# Minibinder variants against TTE0995

The target is the macro domain-containing protein TTE0995.

Target sequence: MKEKIKLIKGNIVDQEVDAIVNAANSSLIGGGGVDGAIHKAGGPAIAEELKVIREKQGGCPTGHAVITGAGNLKAKYVIHAVGPIWKGGNHNEDNLLASAYIESLKLADEYNVKTIAFPSISTGAYGFPVERAARIALRVVSDYLEGSSIKEVRFVLFSDRDYEVYSKAYEELDK

Starting binder sequence: QPLTPKQRRLRDYKRAARILRHLHRYDKRDGSLDGDSKQSPASVALADASIEAHIAELGKRFLNQ

Computed backbone of the complex, before any changes:
């Protein structure tokens, strides 16, 4: 369902969608990058909800996702997806990244989300090679959309380099 | 008719498993030159076992809760 995927050069916190996906860590404690931008723009309500989740389950395992409200963001929800730290490719990183996307989309469906915006999960400080991550992300999302009521998935890429990598992977995606 | 909760969990699991297996087959087809050791019979067998273990772990979560 490649036609439902849009690539956007921009900032994820500016997206007007039903759900914005955060590149979270497994402790669910705020950090830098996308995570820092989301907490800064969304305000304290997001962190307060994450605190309740941490108290109930201790965090969010790698490859999983949790959902909160969106505070001051232009979305209804934030989905906090935990991708792997890149350790060379022999620590199940491909499958964990794929699962972070699948679990996020499953939560989106459960909450009747029709439009969702993703960052590039794990490709910042976590070091997942961006070309490899883009191929995984686009294939998984395209396959998932065949059986979903989601109408639009955005990949919001902050840098020109990441946008170009995703654009190439998008053109190469199997039909 | 709408799916029951149990039927919905099974559908979600089957979808996830299908996607992960498709990704695995695509990765093998794309064949990386850097993956010459990954393309050996032993390396392929380890990758196949890894994907099935991952799917089984998802099954525990998706089908039991």
């Amino acid at each position: 369902m490649k036609e439902k995927i849009k690539l956007i050069k921009g900032n994820i916190v500016d997206q007007e969608v039903d759900a914005i996906v955060n590149a979270a860590n497994s402790s669910l404690i705020g950090g830098g990058g996308v995570d820092g931008a989301i907490h800064k723009a969304g305000g304290p309500a997001i962190a307060e909800e994450l605190k309740v989740i941490r108290e109930k389950q201790g965090g969010c395992p790698t490859g999983h996702a949790v959902i909160t409200g969106a505070g001051n963001l232009k979305a209804k929800y934030v989905i906090h997806a935990v991708g792997p730290i890149w350790k060379g490719g022999n620590h199940n990183e491909d499958n964990l990244l794929a699962s972070a996307y699948i679990e996020s989309l499953k939560l989106a469906d459960e909450y009747n989300v029709k439009t969702i915006a993703f960052p590039s999960i794990s490709t910042g400080a976590y070091g997942f090679p961006v070309e490899r991550a883009a191929r995984i992300a686009l294939r998984v999302v395209s396959d998932y959309l065949e059986g979903s009521s989601i109408k639009e998935v955005r990949f919001v890429l902050f840098s020109d380099r990441d946008y170009e990598v995703y654009s190439k992977a998008y053109e190469e995606l199997d039909k | 008719q709408p799916l029951t909760p149990k039927q919905r969990r099974l559908r979600d699991y089957k979808r996830a498993a299908r996607i992960l297996r498709h990704l695995h087959r695509y990765d093998k087809r794309d064949g990386s030159l850097d993956g010459d050791s990954k393309q050996s019979p032993a390396s392929v067998a380890l990758a196949d076992a890894s994907i099935e273990a991952h799917i089984a772990e998802l099954g525990k979560r998706f089908l039991n809760q």

All structures and binding effects described here are computed predictions, and none was measured experimentally.

Trial 1. The mutation L23F, in the binder's first helix, is predicted to diminish binding sharply. In the starting design, which is the first parent, L23 rests against target I136 and R139. With phenylalanine there, the binder cannot be placed reliably on the target, so its new contacts are unknown. The ring may be too bulky for the space that leucine fills.

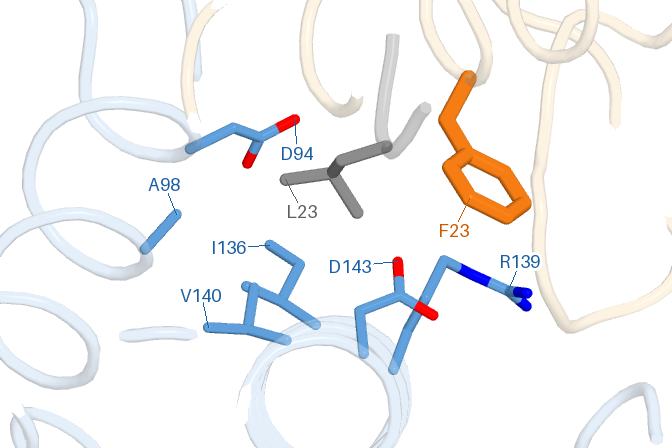
L23F overlaid on the parent's pose, with the old side chain in gray, the new one in orange and target residues, including I136 and R139, in blue. The close-ups each come from a single predicted structure, whose polar contacts are dashed; the text goes by what most predictions agree on, which may be fewer bonds.

Trial 2. Combining L23V with H54D, in the second helix, comes out far behind in the prediction. The parent's H54 hydrogen bonds to target N92, S99 and the N95 backbone, and lies against N95 and L96. Again the variant has no dependable binding mode. Valine may fall short of target I136, and the short, charged aspartate may be unable to reproduce the histidine's network, but their effects cannot be separated.

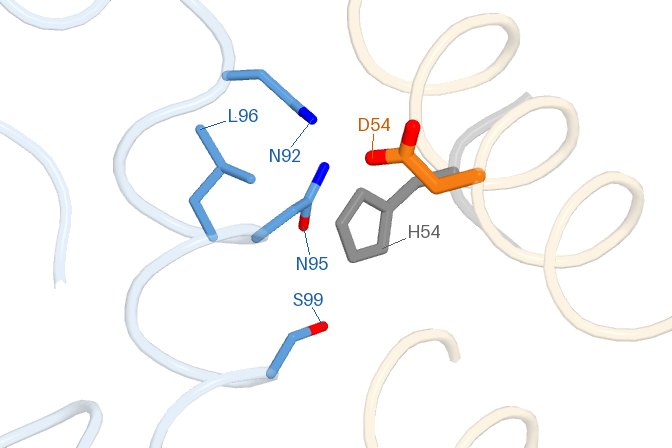
H54D superimposed on the parent's pose, beside target N92, N95, L96 and S99.

Trial 3. I51L, in the second helix, is computed to be favorable. Either side chain only grazes target N95, so the direct contacts do not explain the gain. Elsewhere, binder L20 now meets target N95 and binder L46 meets target N90, which could reflect a small shift in how the helices sit. This variant becomes the parent.

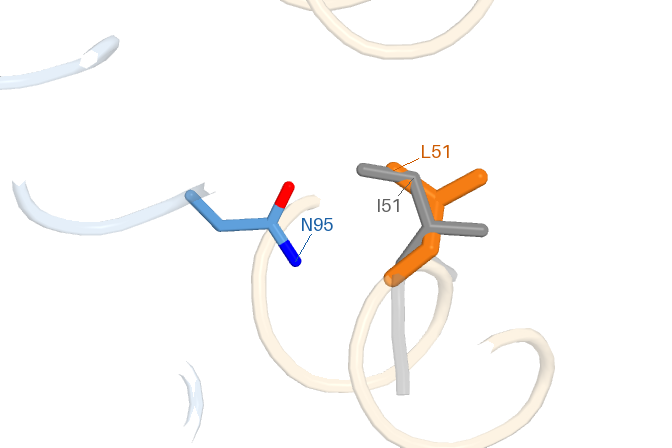
I51L next to target N95.

Trial 4. The loop mutation K38R leaves predicted binding about the same. Lysine has no persistent target contact in the parent, whereas arginine forms a salt bridge with target D94 and also approaches the positively charged target R132. Attraction and repulsion may cancel. The parent keeps K38.

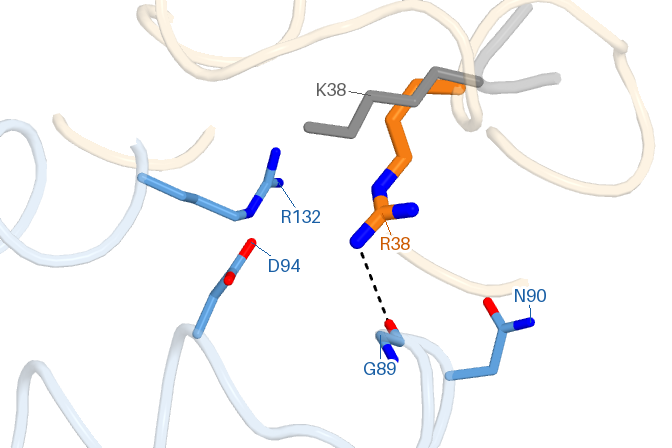
K38R with target G89, N90, D94 and R132.

Trial 5. Together, L20F and H22E in the first helix are far inferior by the score. Phenylalanine keeps the leucine's contacts with target N95 and I102 and adds A98 and S99, but binder H54 loses touch with target L96. Glutamate gives up the histidine's hydrogen bond to target D143 and puts a negative charge near that acid. Crowding by the ring, charge repulsion or both could be responsible. Neither mutation is kept.

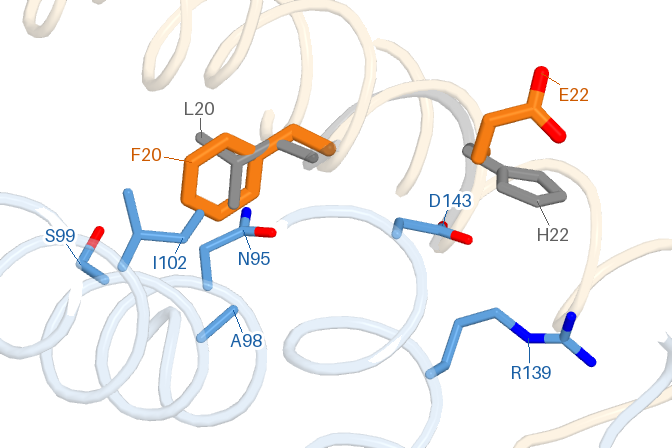
L20F and H22E among target N95, A98, S99, I102, R139 and D143.

Trial 6. Y26E and D27M, late in the first helix, are predicted to boost binding. Y26 lay against target R139, and glutamate preserves that contact while adding a salt bridge. D27 had a salt bridge to target R132 but sat near the like charge of target D94. Methionine removes both interactions and settles against target R132, R135 and I136. Binder A16 also reaches target I102, and the binder S32 backbone hydrogen bonds to R132, while the two contacts gained in trial 3 disappear. Better charge matching and added nonpolar contact are plausible causes, though the credit belongs to the pair. Both mutations enter the parent.

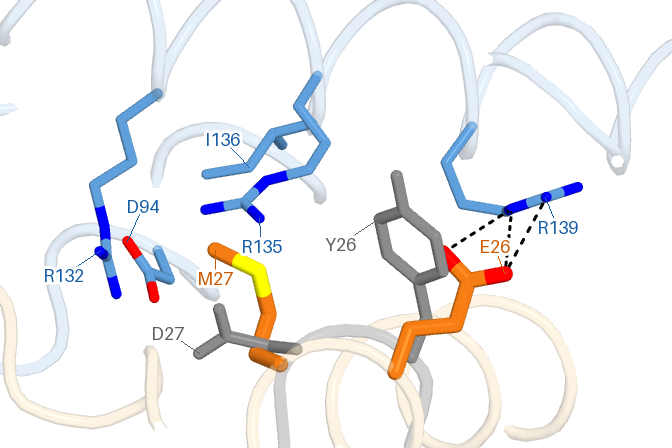
Y26E and D27M with target D94, R132, R135, I136 and R139.

Trial 7. L20Y is computed to be unfavorable. Leucine touches only target I102 in this parent, while tyrosine also spreads over N95, A98 and S99 and hydrogen bonds to S99. However, binder A16 separates from target I102, and binder H54 loses its hydrogen bond to the target N95 backbone. As in trial 5, a ring here seems to make its extra contacts at its neighbors' expense. L20 stays.

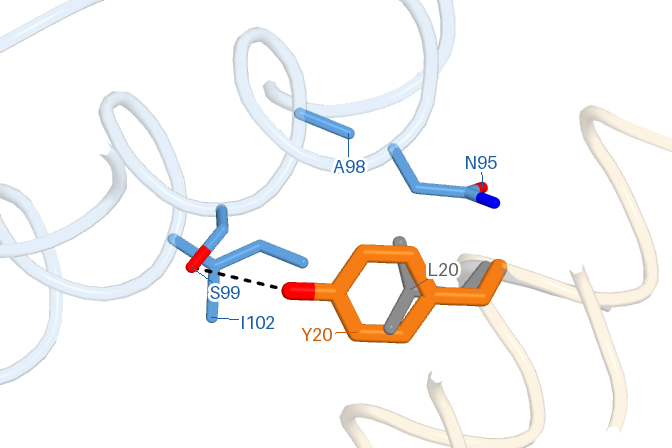
L20Y beside target N95, A98, S99 and I102.

Trial 8. With R15M in the first helix, the prediction is essentially unchanged. Arginine lies along target Y144 and hydrogen bonds to it and to the target G147 backbone. Methionine retains only the packing with Y144, which suggests that those hydrogen bonds contribute little overall. The mutation is not carried forward.

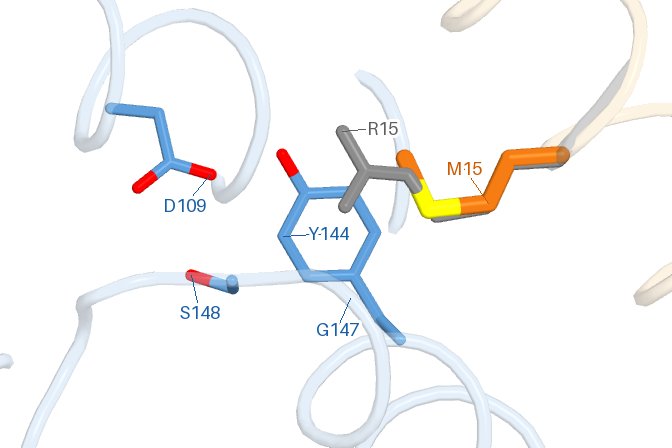
R15M near target D109, Y144, G147 and S148.

Trial 9. D34G, in the binder's loop, comes out ahead in the prediction. Aspartate only skims target G88, G89 and R132, and glycine is similarly marginal against G88 and N90. The new contacts arise elsewhere: binder L20, D30 and L46 meet target N95, R135 and N90, respectively. Glycine allows backbone angles that other residues disfavor, so it may let the loop and helices seat more comfortably. The parent now includes G34.

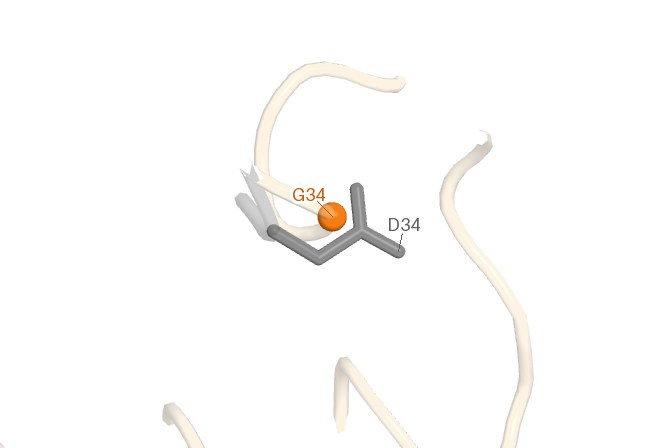
D34G in the binder's loop, with no target residue near enough to be drawn.

Trial 10. R15V and L46K, one in each helix, finish about level with the parent by the score. Valine still touches target Y144 but loses the hydrogen bond to the G147 backbone. Lysine maintains the leucine's contact with target N90 and adds a hydrogen bond to its backbone. The effects could offset each other, although trial 8 already suggests that position 15 is tolerant. The parent is retained.

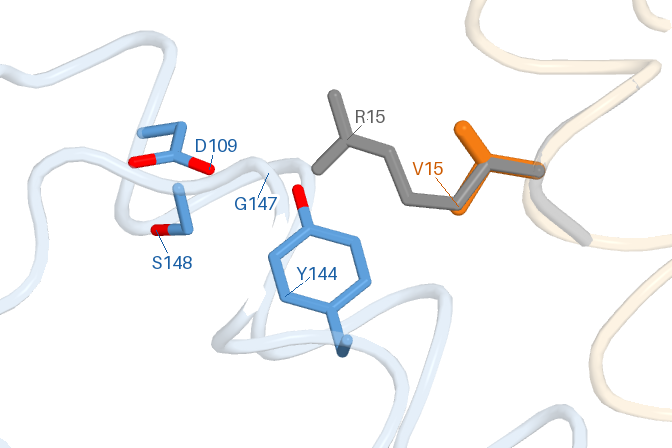
R15V with target D109, Y144, G147 and S148.

Trial 11. Pairing L33G in the loop with R61Y in the second helix is predicted to diminish binding greatly. Position 33 hardly reaches target R132 before or after. R61 forms a salt bridge with target E103 and both hydrogen bonds to and rests on target H64, whereas tyrosine keeps only the packing with H64. Binder A16, L20 and D30 each lose a contact too. Losing the arginine's polar interactions is a likely cause, but a second glycine may also loosen the loop too much. Both mutations are dropped.

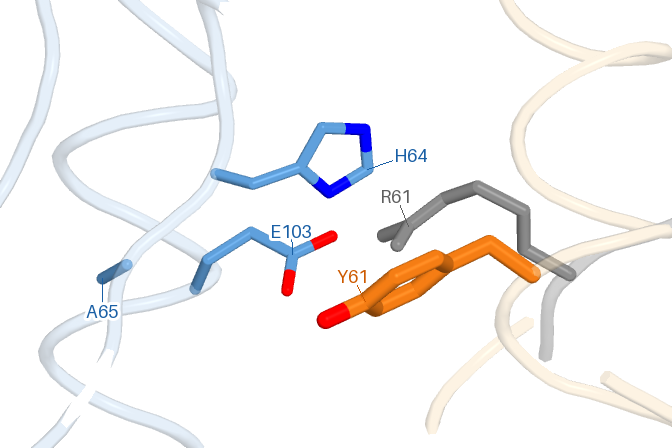
R61Y alongside target H64, A65 and E103.

Trial 12. G34A in the loop with S50Q in the second helix is computed to be roughly neutral. Alanine remains at the fringe of the interface. Glutamine reaches further than serine, hydrogen bonding to the target N90 backbone and leaning on N92. Binder M27 gains contact with target D94 and the binder L33 backbone bonds to target R132, but binder D30 and L46 lose their packing with target R135 and N90. The exchange appears even, and the parent stands.

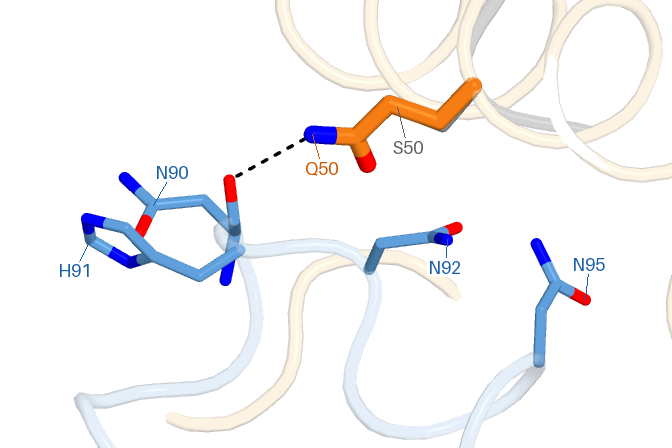
S50Q near target N90, H91, N92 and N95.

Trial 13. S32L in the loop and F62Y in the second helix come out neither ahead nor behind. Leucine keeps the backbone hydrogen bond to target R132 and replaces the serine's hydrogen bond to target R135 with packing. Tyrosine covers target E103 and K106 as phenylalanine does and adds a hydrogen bond to E103, which may gain little in competition with water. Neither mutation is adopted.

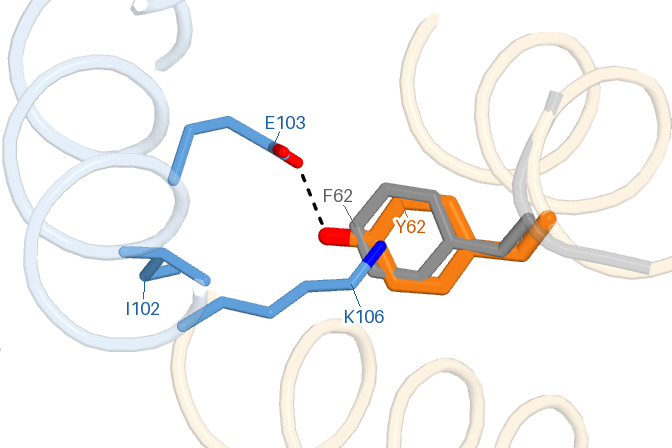
F62Y with target I102, E103 and K106.

Trial 14. R18N, in the first helix, has no appreciable effect on predicted binding. Neither residue makes a lasting contact with the target, which probably explains the indifference. R18 remains in the parent.

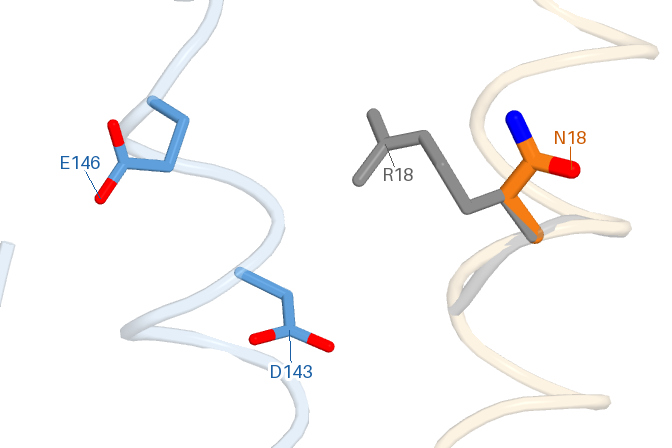
R18N with target D143 and E146.

Trial 15. H22Q is on a par with the parent by the score. Histidine touches target R139 and hydrogen bonds to target D143, while glutamine merely brushes D143. Binder L23 and E26 also lose packing with R139, as does binder D30 with target R135, so the contacts would suggest a cost that does not appear. The hydrogen bond seems dispensable, which points to the added charge or to L20F as the problem in trial 5. H22 is retained.

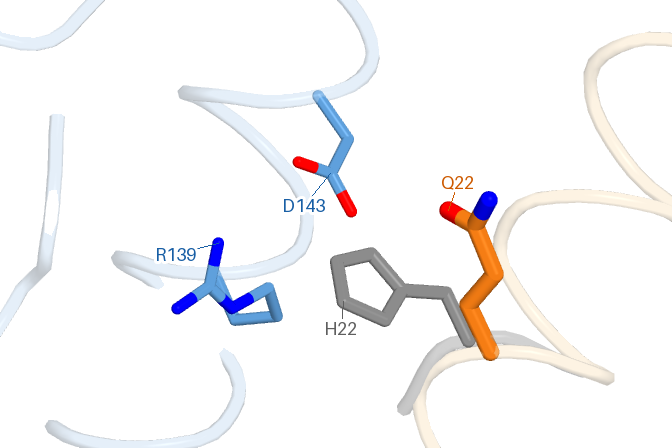
H22Q beside target R139 and D143.

Trial 16. L46M, in the second helix, makes little difference to the prediction. Leucine sits against target N90 and methionine scarcely reaches it, suggesting that this contact is peripheral. The parent is unchanged.

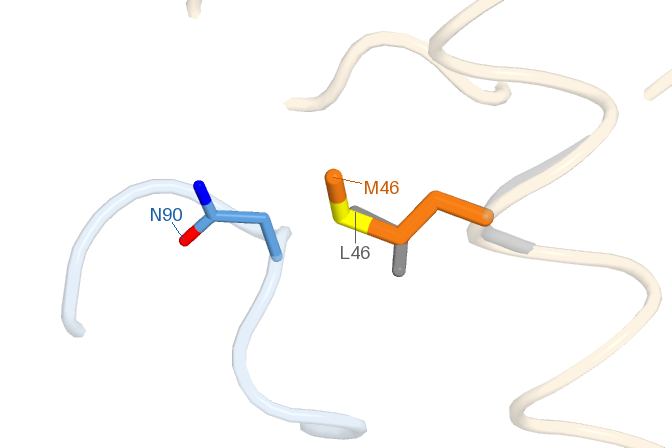
L46M next to target N90.

The best design overall is the parent established in trial 9. It carries Y26E, D27M, D34G and I51L, has a confidently modelled interface and is far superior to the start by the score.

Final binder sequence: QPLTPKQRRLRDYKRAARILRHLHREMKRDGSLGGDSKQSPASVALADASLEAHIAELGKRFLNQ

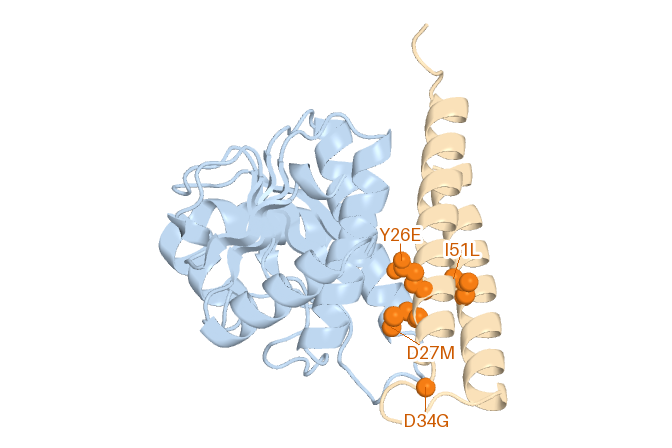
The final complex, with the target in pale blue, the binder in pale orange and the side chains that differ from the start as orange spheres.

The predictions favor a first helix that lays moderately sized nonpolar side chains across the target's helices. Binder A16, I19 and L20 gather around target I102, with I19 extending to V140, D143 and Y144, and binder L23 meets target I136 and R139. Near the target's R132, R135 and R139, the favored combination is glutamate at binder position 26 and methionine at 27, with binder D30 forming another salt bridge.

On the second helix, the predictions favor keeping H54 for its hydrogen bonds around target N92, N95 and S99, and R61 for target H64 and E103, although each was changed only alongside another mutation. Leucine is preferred to isoleucine at binder position 51, and either phenylalanine or tyrosine appears to suit 62. In the loop, glycine is preferred to aspartate at 34. Alanine there is tolerated together with S50Q, so removing the aspartate may matter as much as flexibility.

The predictions argue against aromatic rings at binder positions 20 and 23. H22E, L23V, L33G, H54D and R61Y also warrant caution, since each belongs to a strongly unfavorable pair. Binder positions 15, 18, 38, 46 and 50 accept the substitutions tried without improving, and extra contacts alone are a poor guide to stronger predicted binding.